The target was a PqqD family protein from Chloroflexota.

Target sequence: MNNYPIIHPGLTWRLLDGEAVIVSPVTGEIRVLNQVGAEIWQMVANDFTFAQIVSAITKQYGLSAKEAESDLSNFLVDLEDRGLISWQK

Starting nanobody, numbered sequentially along its chain: QVKLQESGGGLVQPGESLTLSCAVSVRNFSRFDMGWYRQAPGKQREMVASITSGGTTNYLDSVKGRFTVSRDNTKNTVKLQMNSLKPEDTAIYYCNADLPFIRDDGEYWGQGTQVTVSS

A model of the two together, with the target as the first chain:
């Protein structure tokens, strides 16, 4: 079963000039994702699995699968630590 | 949430050594890429050394062979060993933590520590 990240249902976010501005529902802190991060965030919002996002990043940006997996994992763990996503089995 | 604090700067003579340390207060420290940057008066900030979460290091050409970056994931620290210091190494040195896909803000930078190499 592929894990996939889920956006916290109570959070507020907006796209501004290709970047994502996200407000933590717990702390009120603002998280700004760059253009690539905003694209990943939108894939998460559309229920992409971890593996599907890795594939998309690899194709779009020319990263190796290893680089994409590592970068994506580190990114999503930070989002989870901030209460912005959780994981669905 | 993220807090970085540099230490170990000071005044030294040419040819001497210093060790800079960065204490990092963050969850999952081992997942961050870490770096040392410096900024001399009137110059732009430049990368001096970096160490990825996987341990791969990279160095500014002018410091290769003299500077060594290392990390201790159990103590959440990054160190910069600076040997054979030269007057041109005089700068404020900053510790930086990086995650992919996030727009940089001030929360991932330390306050800096001054290194002065007298001539």
């Amino acid at each position: 079963m592929n894990n996939y990240p889920i956006i916290h249902p109570g959070l507020t976010w907006r796209l501004l000039d290709g970047e994502a501005v996200i407000v933590s529902p717990v702390t009120g802190e603002i998280r700004v994702l760059n253009q690539v991060g905003a694209e990943i965030w939108q894939m998460v919002a559309n229920d992409f699995t971890f593996a599907q996002i890795v594939s998309a990043i690899t194709k779009q940006y020319g990263l190796s699968a290893k680089e994409a997996e590592s970068d994506l994992s580190n990114f999503l763990v930070d989002l989870e630590d901030r209460g912005l996503i959780s994981w669905q089995k | 949430q993220v807090k970085l604090q540099e230490s170990g700067g000071g005044l030294v003579q040419p040819g001497e050594s210093l060790t800079l340390s960065c204490a990092v207060s963050v969850r999952n420290f081992s997942r961050f890429d870490m770096g040392w940057y410096r900024q001399a008066p009137g110059k732009q900030r430049e990368m001096v050394a970096s160490i990825t979460s996987g341990g791969t290091t990279n160095y500014l050409d002018s410091v290769k062979g003299r500077f060594t970056v290392s990390r201790d994931n159990t103590k959440n620290t990054v160190k910069l060993q600076m040997n054979s210091l030269k007057p041109e190494d005089t700068a404020i040195y900053y510790c930086n933590a990086d995650l992919p896909f996030i727009r940089d803000d001030g929360e991932y930078w330390g306050q800096g520590t001054q290194v002065t190499v007298s001539s």

All structures and binding effects described here were computed, so experiments might show something different.

The first design, Phe101Tyr + Arg103Ser + Glu107Leu in the nanobody's CDR3, ranked worse than the starting baseline. Phe101 had sat among target Val36, Gly37, Ile40, Asp71 and Phe75, a largely nonpolar site where an added hydroxyl might fit poorly. Arg103 had formed a salt bridge with target Glu19, while Glu107 only grazed the target. The model could not place the variant reliably, and no single replacement could be blamed.

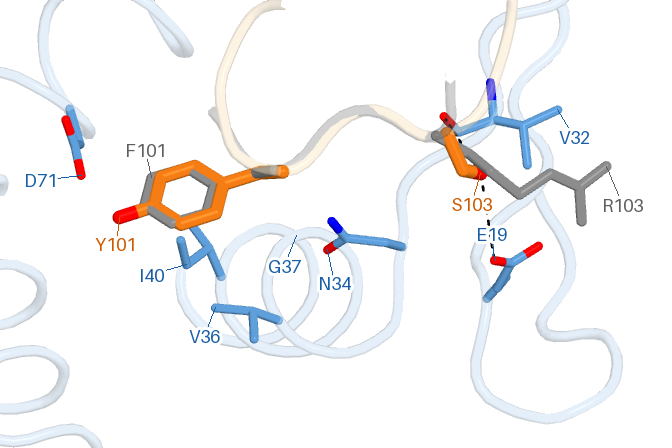
Phe101Tyr and Arg103Ser near target Glu19, Val32, Val36 and Ile40, with old side chains gray, new ones orange and target residues blue. Only one of the repeated predictions is pictured each time, with dashes for its possible hydrogen bonds; a bond that most other predictions lack is treated as absent in the text.

Ile102Gln + Arg103His + Glu107Trp was predicted to be deleterious. Binder Ile102 had rested against target Arg31 and Phe75, and a polar amide may have suited that aromatic neighbor less well. Histidine was also unlikely to preserve the salt bridge to Glu19, but the binding geometry was too uncertain to check either idea.

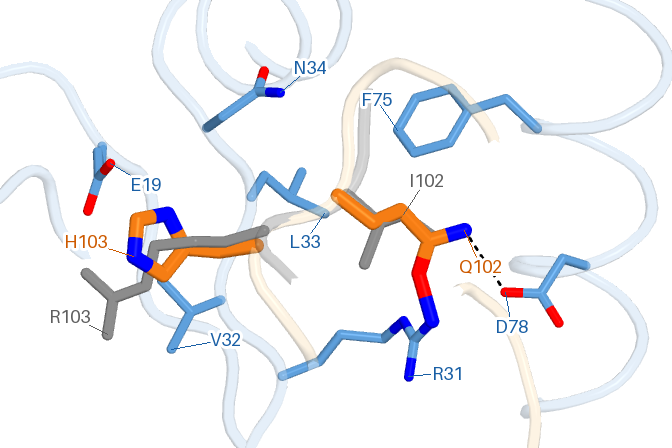
Ile102Gln and Arg103His near target Glu19, Arg31, Val32 and Phe75.

Leu99Ser + Pro100Tyr was computed to be strongly unfavorable. These CDR3 residues had lain against Asp78 and Asp71 on a target helix. Serine offered less packing surface, and losing proline may have loosened the loop just ahead of Phe101. No dependable complex emerged.

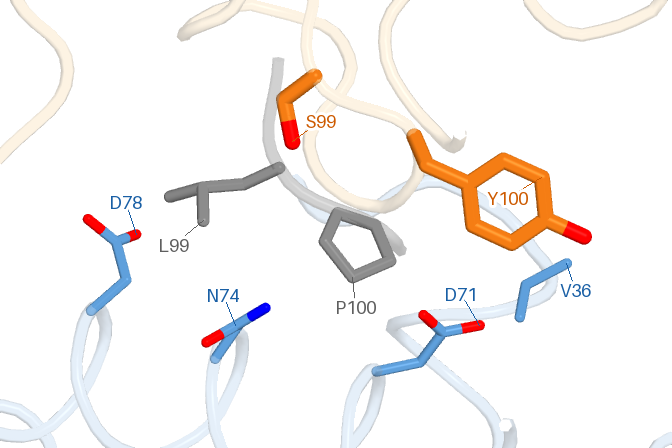
Leu99Ser and Pro100Tyr near target Asp71, Asn74 and Asp78.

Arg27Lys + Pro100Arg + Asp105Gly ranked worse than the baseline. Arg27 in CDR1 had contacted target Asp81, and binder Asp105 had only brushed target Arg31. Although arginine at 100 might have complemented target Asp71, the design had no well-defined placement. Giving up proline while adding glycine may have made CDR3 too flexible.

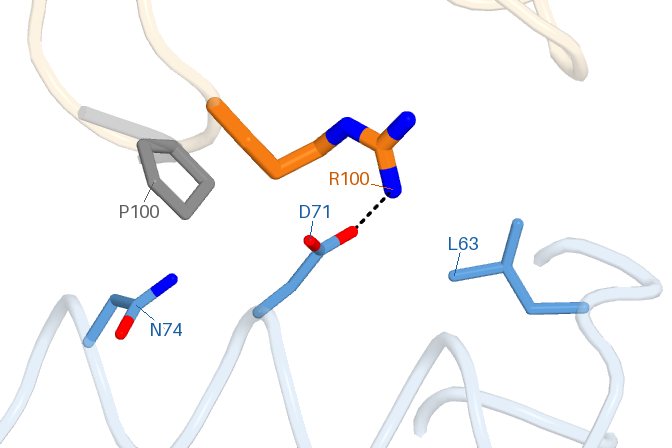
Pro100Arg near target Leu63, Asp71 and Asn74.

For Leu99Lys + Arg103Tyr, the prediction was strongly deleterious. Lysine put a charge where leucine had packed against target Asp78, and tyrosine removed the charge that had paired with target Glu19. With the docking unresolved, there was no sign that lysine found an acidic partner.

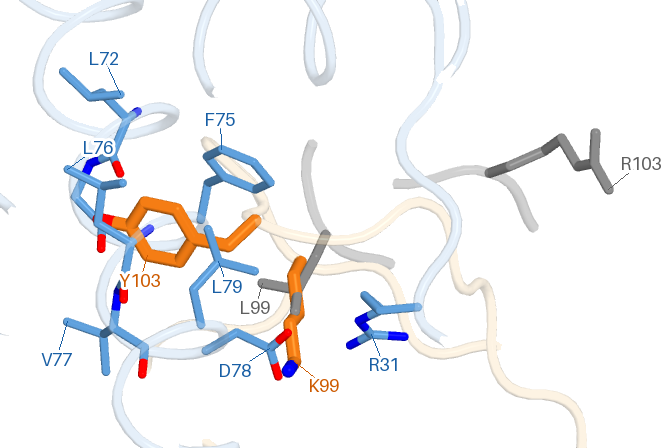
Leu99Lys and Arg103Tyr, laid onto the earlier design's pose, with target Arg31, Phe75 and Asp78.

Phe32Tyr + Thr52His + Leu99Phe was predicted to be beneficial and became the baseline. In CDR2, Thr52 had made no lasting contact, whereas His52 lay against target Glu67 and Asp71 and hydrogen-bonded to the latter. Phe99 kept leucine's contact with target Asp78 and spread onto Asn74 and Phe75, as suited a broad ring. Position 32 in CDR1 made no consistent contact before or after.

Elsewhere, binder Ser53 gained a hydrogen bond to target Asn74 and Arg103 reached target Leu33, while binder Asn28 lost its hydrogen bond to target Asp81. Wider coverage of the helix plausibly explained the gain, though no replacement was tested alone.

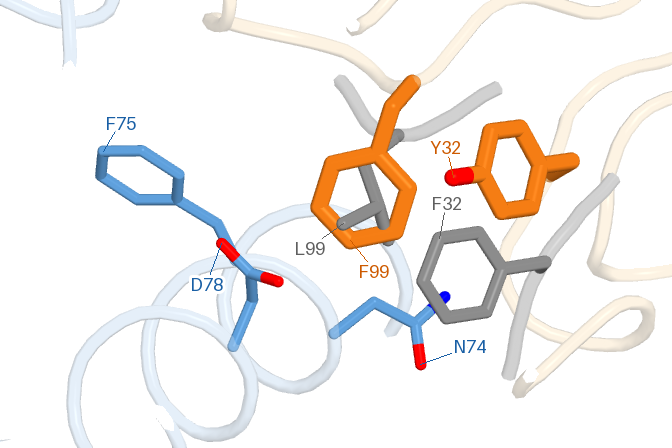
Leu99Phe and Phe32Tyr with target Asn74, Phe75 and Asp78.

Phe99Thr + Asp104Glu ranked far worse than this new baseline and could not be positioned with confidence. Threonine was probably too small to cover the helix as Phe99 had. Asp104 in CDR3 had held a target strand through a salt bridge to Arg31 and hydrogen bonds to the Val32 backbone. Glutamate kept the charge but lengthened the side chain, and its share of the loss was unknown.

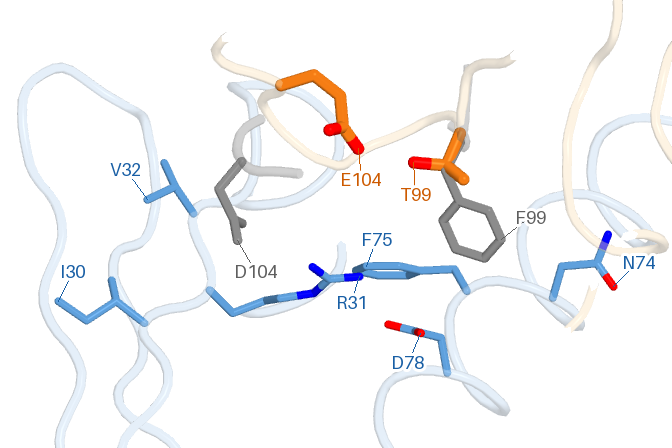
Phe99Thr and Asp104Glu near target Arg31, Val32, Phe75 and Asp78.

The computed effect of Asp33Asn + Phe101Leu + Asp104Trp was strongly unfavorable. Asparagine removed a CDR1 charge that had sat close to the like charge of target Asp71, in principle a relief. However, leucine may have underfilled the Phe101 site, and tryptophan added considerable bulk beside the target strand. No reliable structure was available to separate these effects.

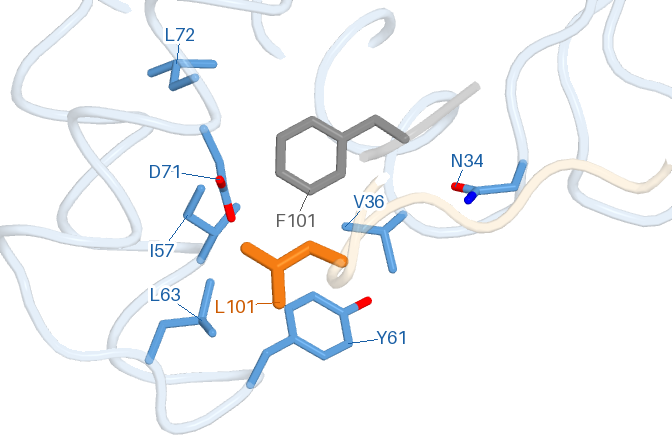
Phe101Leu, laid onto the earlier design's pose, with target Asn34, Val36 and Asp71.

Asp33Glu alone was predicted to be neutral and was not kept. Unlike aspartate, glutamate did not stay close to target Asp71, but it found no other partner. It still carried a negative charge near an acidic surface, which may explain why nothing was gained.

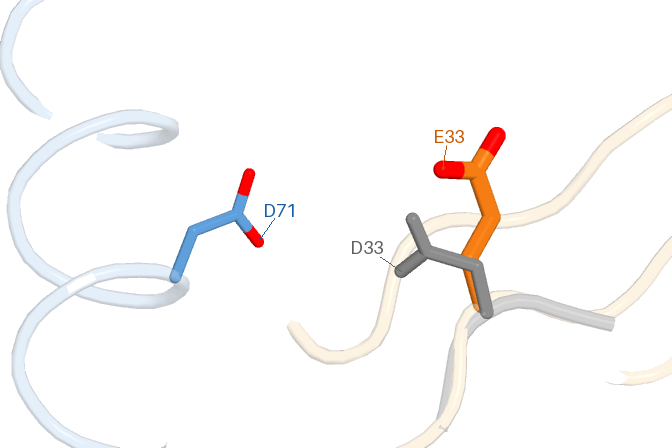
Asp33Glu with target Asp71.

Arg31Leu + Arg103Tyr ranked far worse. The binder's Arg31, in CDR1, had lain along target Asn74 and Val77 and formed a salt bridge with Asp81. Leucine could not supply that charge, and tyrosine likewise gave up the pairing with target Glu19. The resulting complex was too uncertain to show which loss mattered more.

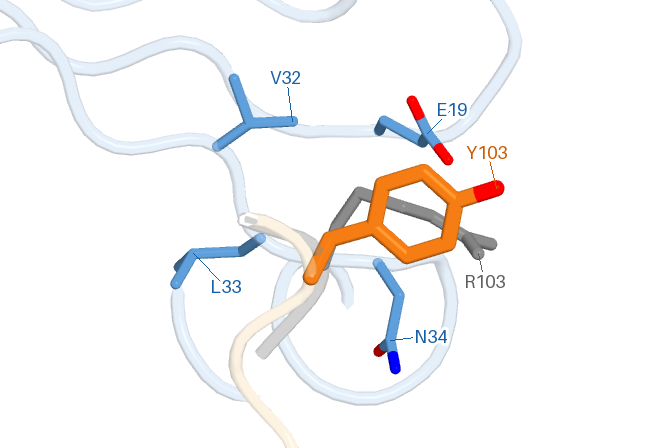
Arg103Tyr near target Glu19, Val32, Leu33 and Asn34.

Gly54Ala + Ile102Val was computed to be favorable, and both replacements were carried forward. Gly54 in CDR2 had only skimmed target Ser70, whereas alanine, with its added methyl group, packed against target Lys66. Val102 retained isoleucine's contacts with target Arg31 and Phe75, so a smaller branched side chain appeared sufficient. Binder Arg103 lost its packing against target Glu19 and Leu33. The new CDR2 contact was a possible source of the gain, but it was not isolated.

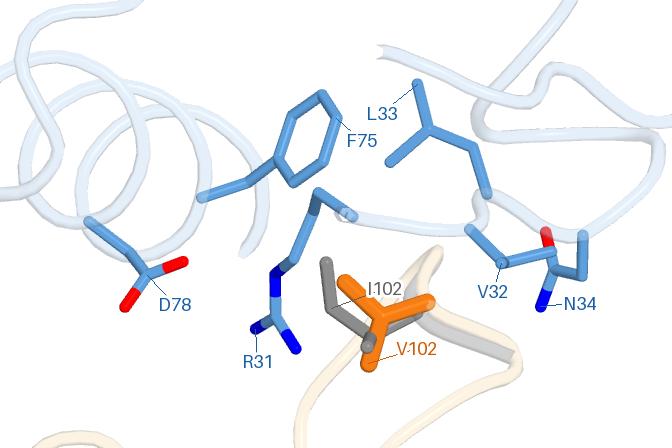
Ile102Val near target Arg31, Val32, Phe75 and Asp78.

Asp33Ser ranked better and joined the baseline. Where aspartate had faced the like charge of target Asp71, serine made only a glancing contact. The benefit therefore seemed to come from removing repulsion, consistent with the lack of gain from glutamate, which had kept the charge.

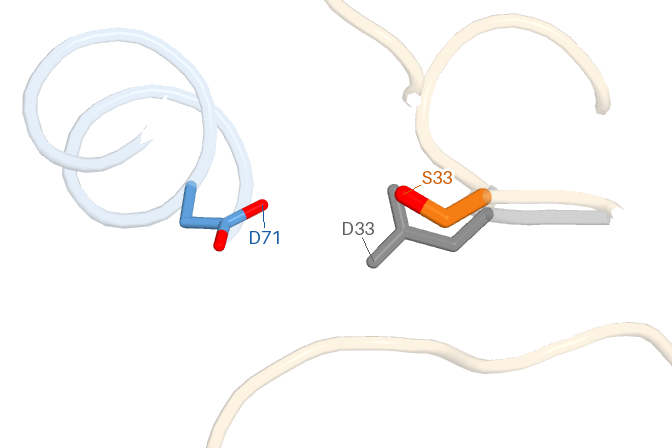
Asp33Ser with target Asp71.

Asp104Ile left the ranking essentially unchanged, and aspartate was retained. Isoleucine lost the salt bridge to target Arg31 and the hydrogen bonding to the Val32 backbone, but kept a backbone hydrogen bond to Arg31 and still packed against Val32. Binder Arg103 also regained its packing with target Glu19. The acid thus appeared dispensable, perhaps because nonpolar contact compensated.

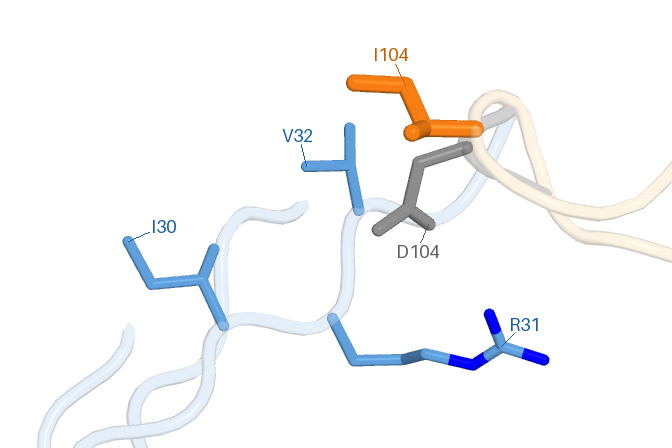
Asp104Ile near target Ile30, Arg31 and Val32.

Phe99Asp + Pro100Glu + Phe101Leu was predicted to be strongly deleterious, and no credible binding arrangement was found. The design removed the rings that had contacted target Phe75 and introduced acids where the loop had met target Asp78 and Asp71. Lost packing and charge repulsion probably acted together.

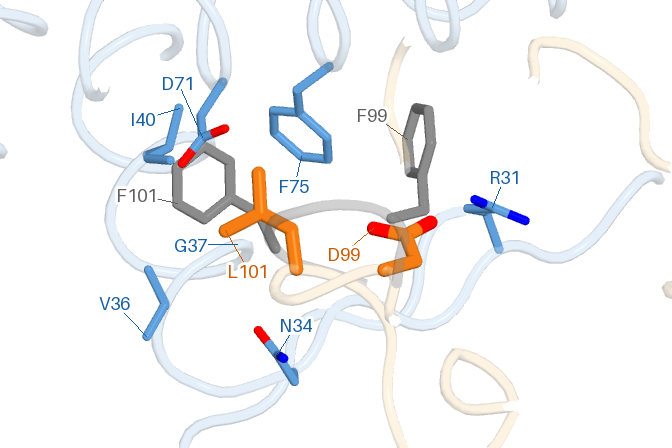
Phe99Asp and Phe101Leu near target Val36, Ile40, Asp71 and Phe75.

Ser53Tyr + Val102Asp + Asp104Phe came out as strongly unfavorable in the computation. Binder Ser53 had hydrogen-bonded to target Ser70 and Asn74, where tyrosine may have been too large. Aspartate put a charge at a position that had packed against target Phe75, and phenylalanine was bulkier than the isoleucine tolerated at 104. These remained inferences, since the variant's position on the target was unclear.

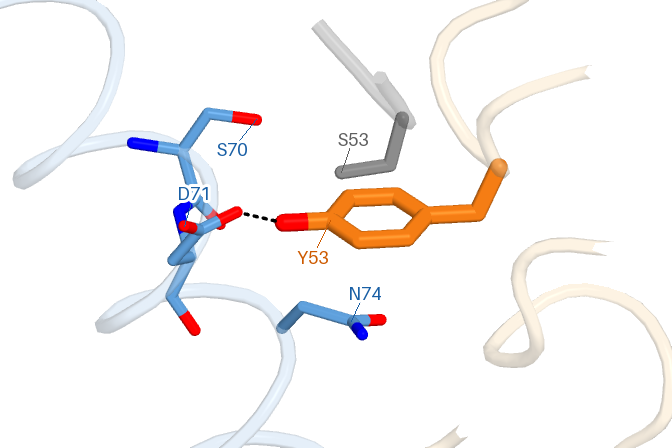
Ser53Tyr near target Ser70, Asp71 and Asn74.

Arg103Val was predicted to be neutral and was not adopted. The salt bridge to target Glu19 disappeared, but the main-chain hydrogen bond to Val32 and the packing against Val32 and Asn34 remained. This suggested that backbone pairing mattered more here than charge, and that losing the salt bridge was unlikely by itself to explain the earlier setbacks involving position 103.

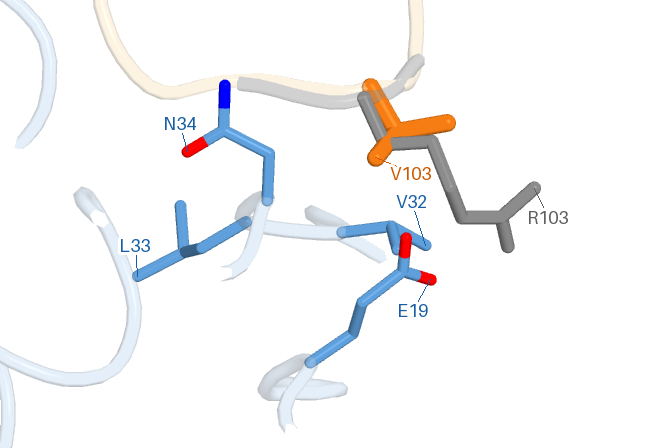
Arg103Val near target Glu19, Val32, Leu33 and Asn34.

The best design overall carried Phe32Tyr + Asp33Ser + Thr52His + Gly54Ala + Leu99Phe + Ile102Val. It ranked far better than the starting nanobody, and its interface was predicted with confidence.

Final sequence: QVKLQESGGGLVQPGESLTLSCAVSVRNFSRYSMGWYRQAPGKQREMVASIHSAGTTNYLDSVKGRFTVSRDNTKNTVKLQMNSLKPEDTAIYYCNADFPFVRDDGEYWGQGTQVTVSS

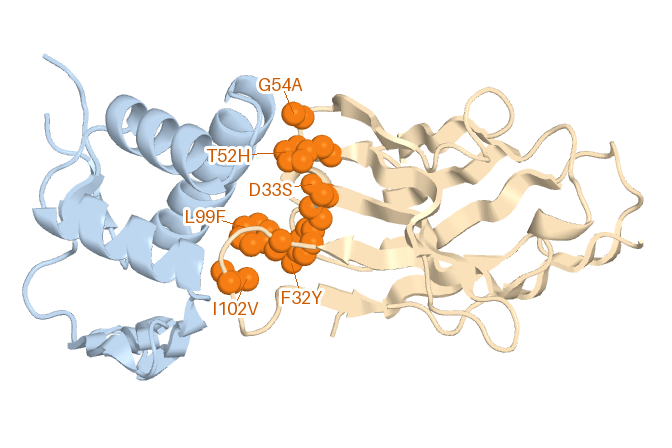
The whole final complex, with the target pale blue, the binder pale orange and side chains that differ from the start shown as orange spheres.

Overall, the predictions favored a binder with a hydrophobic CDR3 core: phenylalanine at 99 across target Asn74, Phe75 and Asp78, proline at 100 against Asp71, phenylalanine at 101 among Val36, Gly37, Ile40 and Phe75, and a branched nonpolar residue at 102. Binder positions 103 and 104 hydrogen-bonded through their backbones to the target strand at Arg31 and Val32, and each separately tolerated a branched nonpolar side chain.

Along the target's acidic helix, the favored binder offered Arg31 to Asp81, His52 to Asp71, Ser53 to Ser70 and Asn74, Ala54 to Lys66 and Thr56 to Glu67, with a small uncharged residue at 33. The predictions argued against negative charge near target Asp71, polar or charged replacements at binder positions 99 to 102, and aromatic bulk at 103 or 104. Apart from the result at position 33, these cautions rested on combined replacements and were less certain for any one position.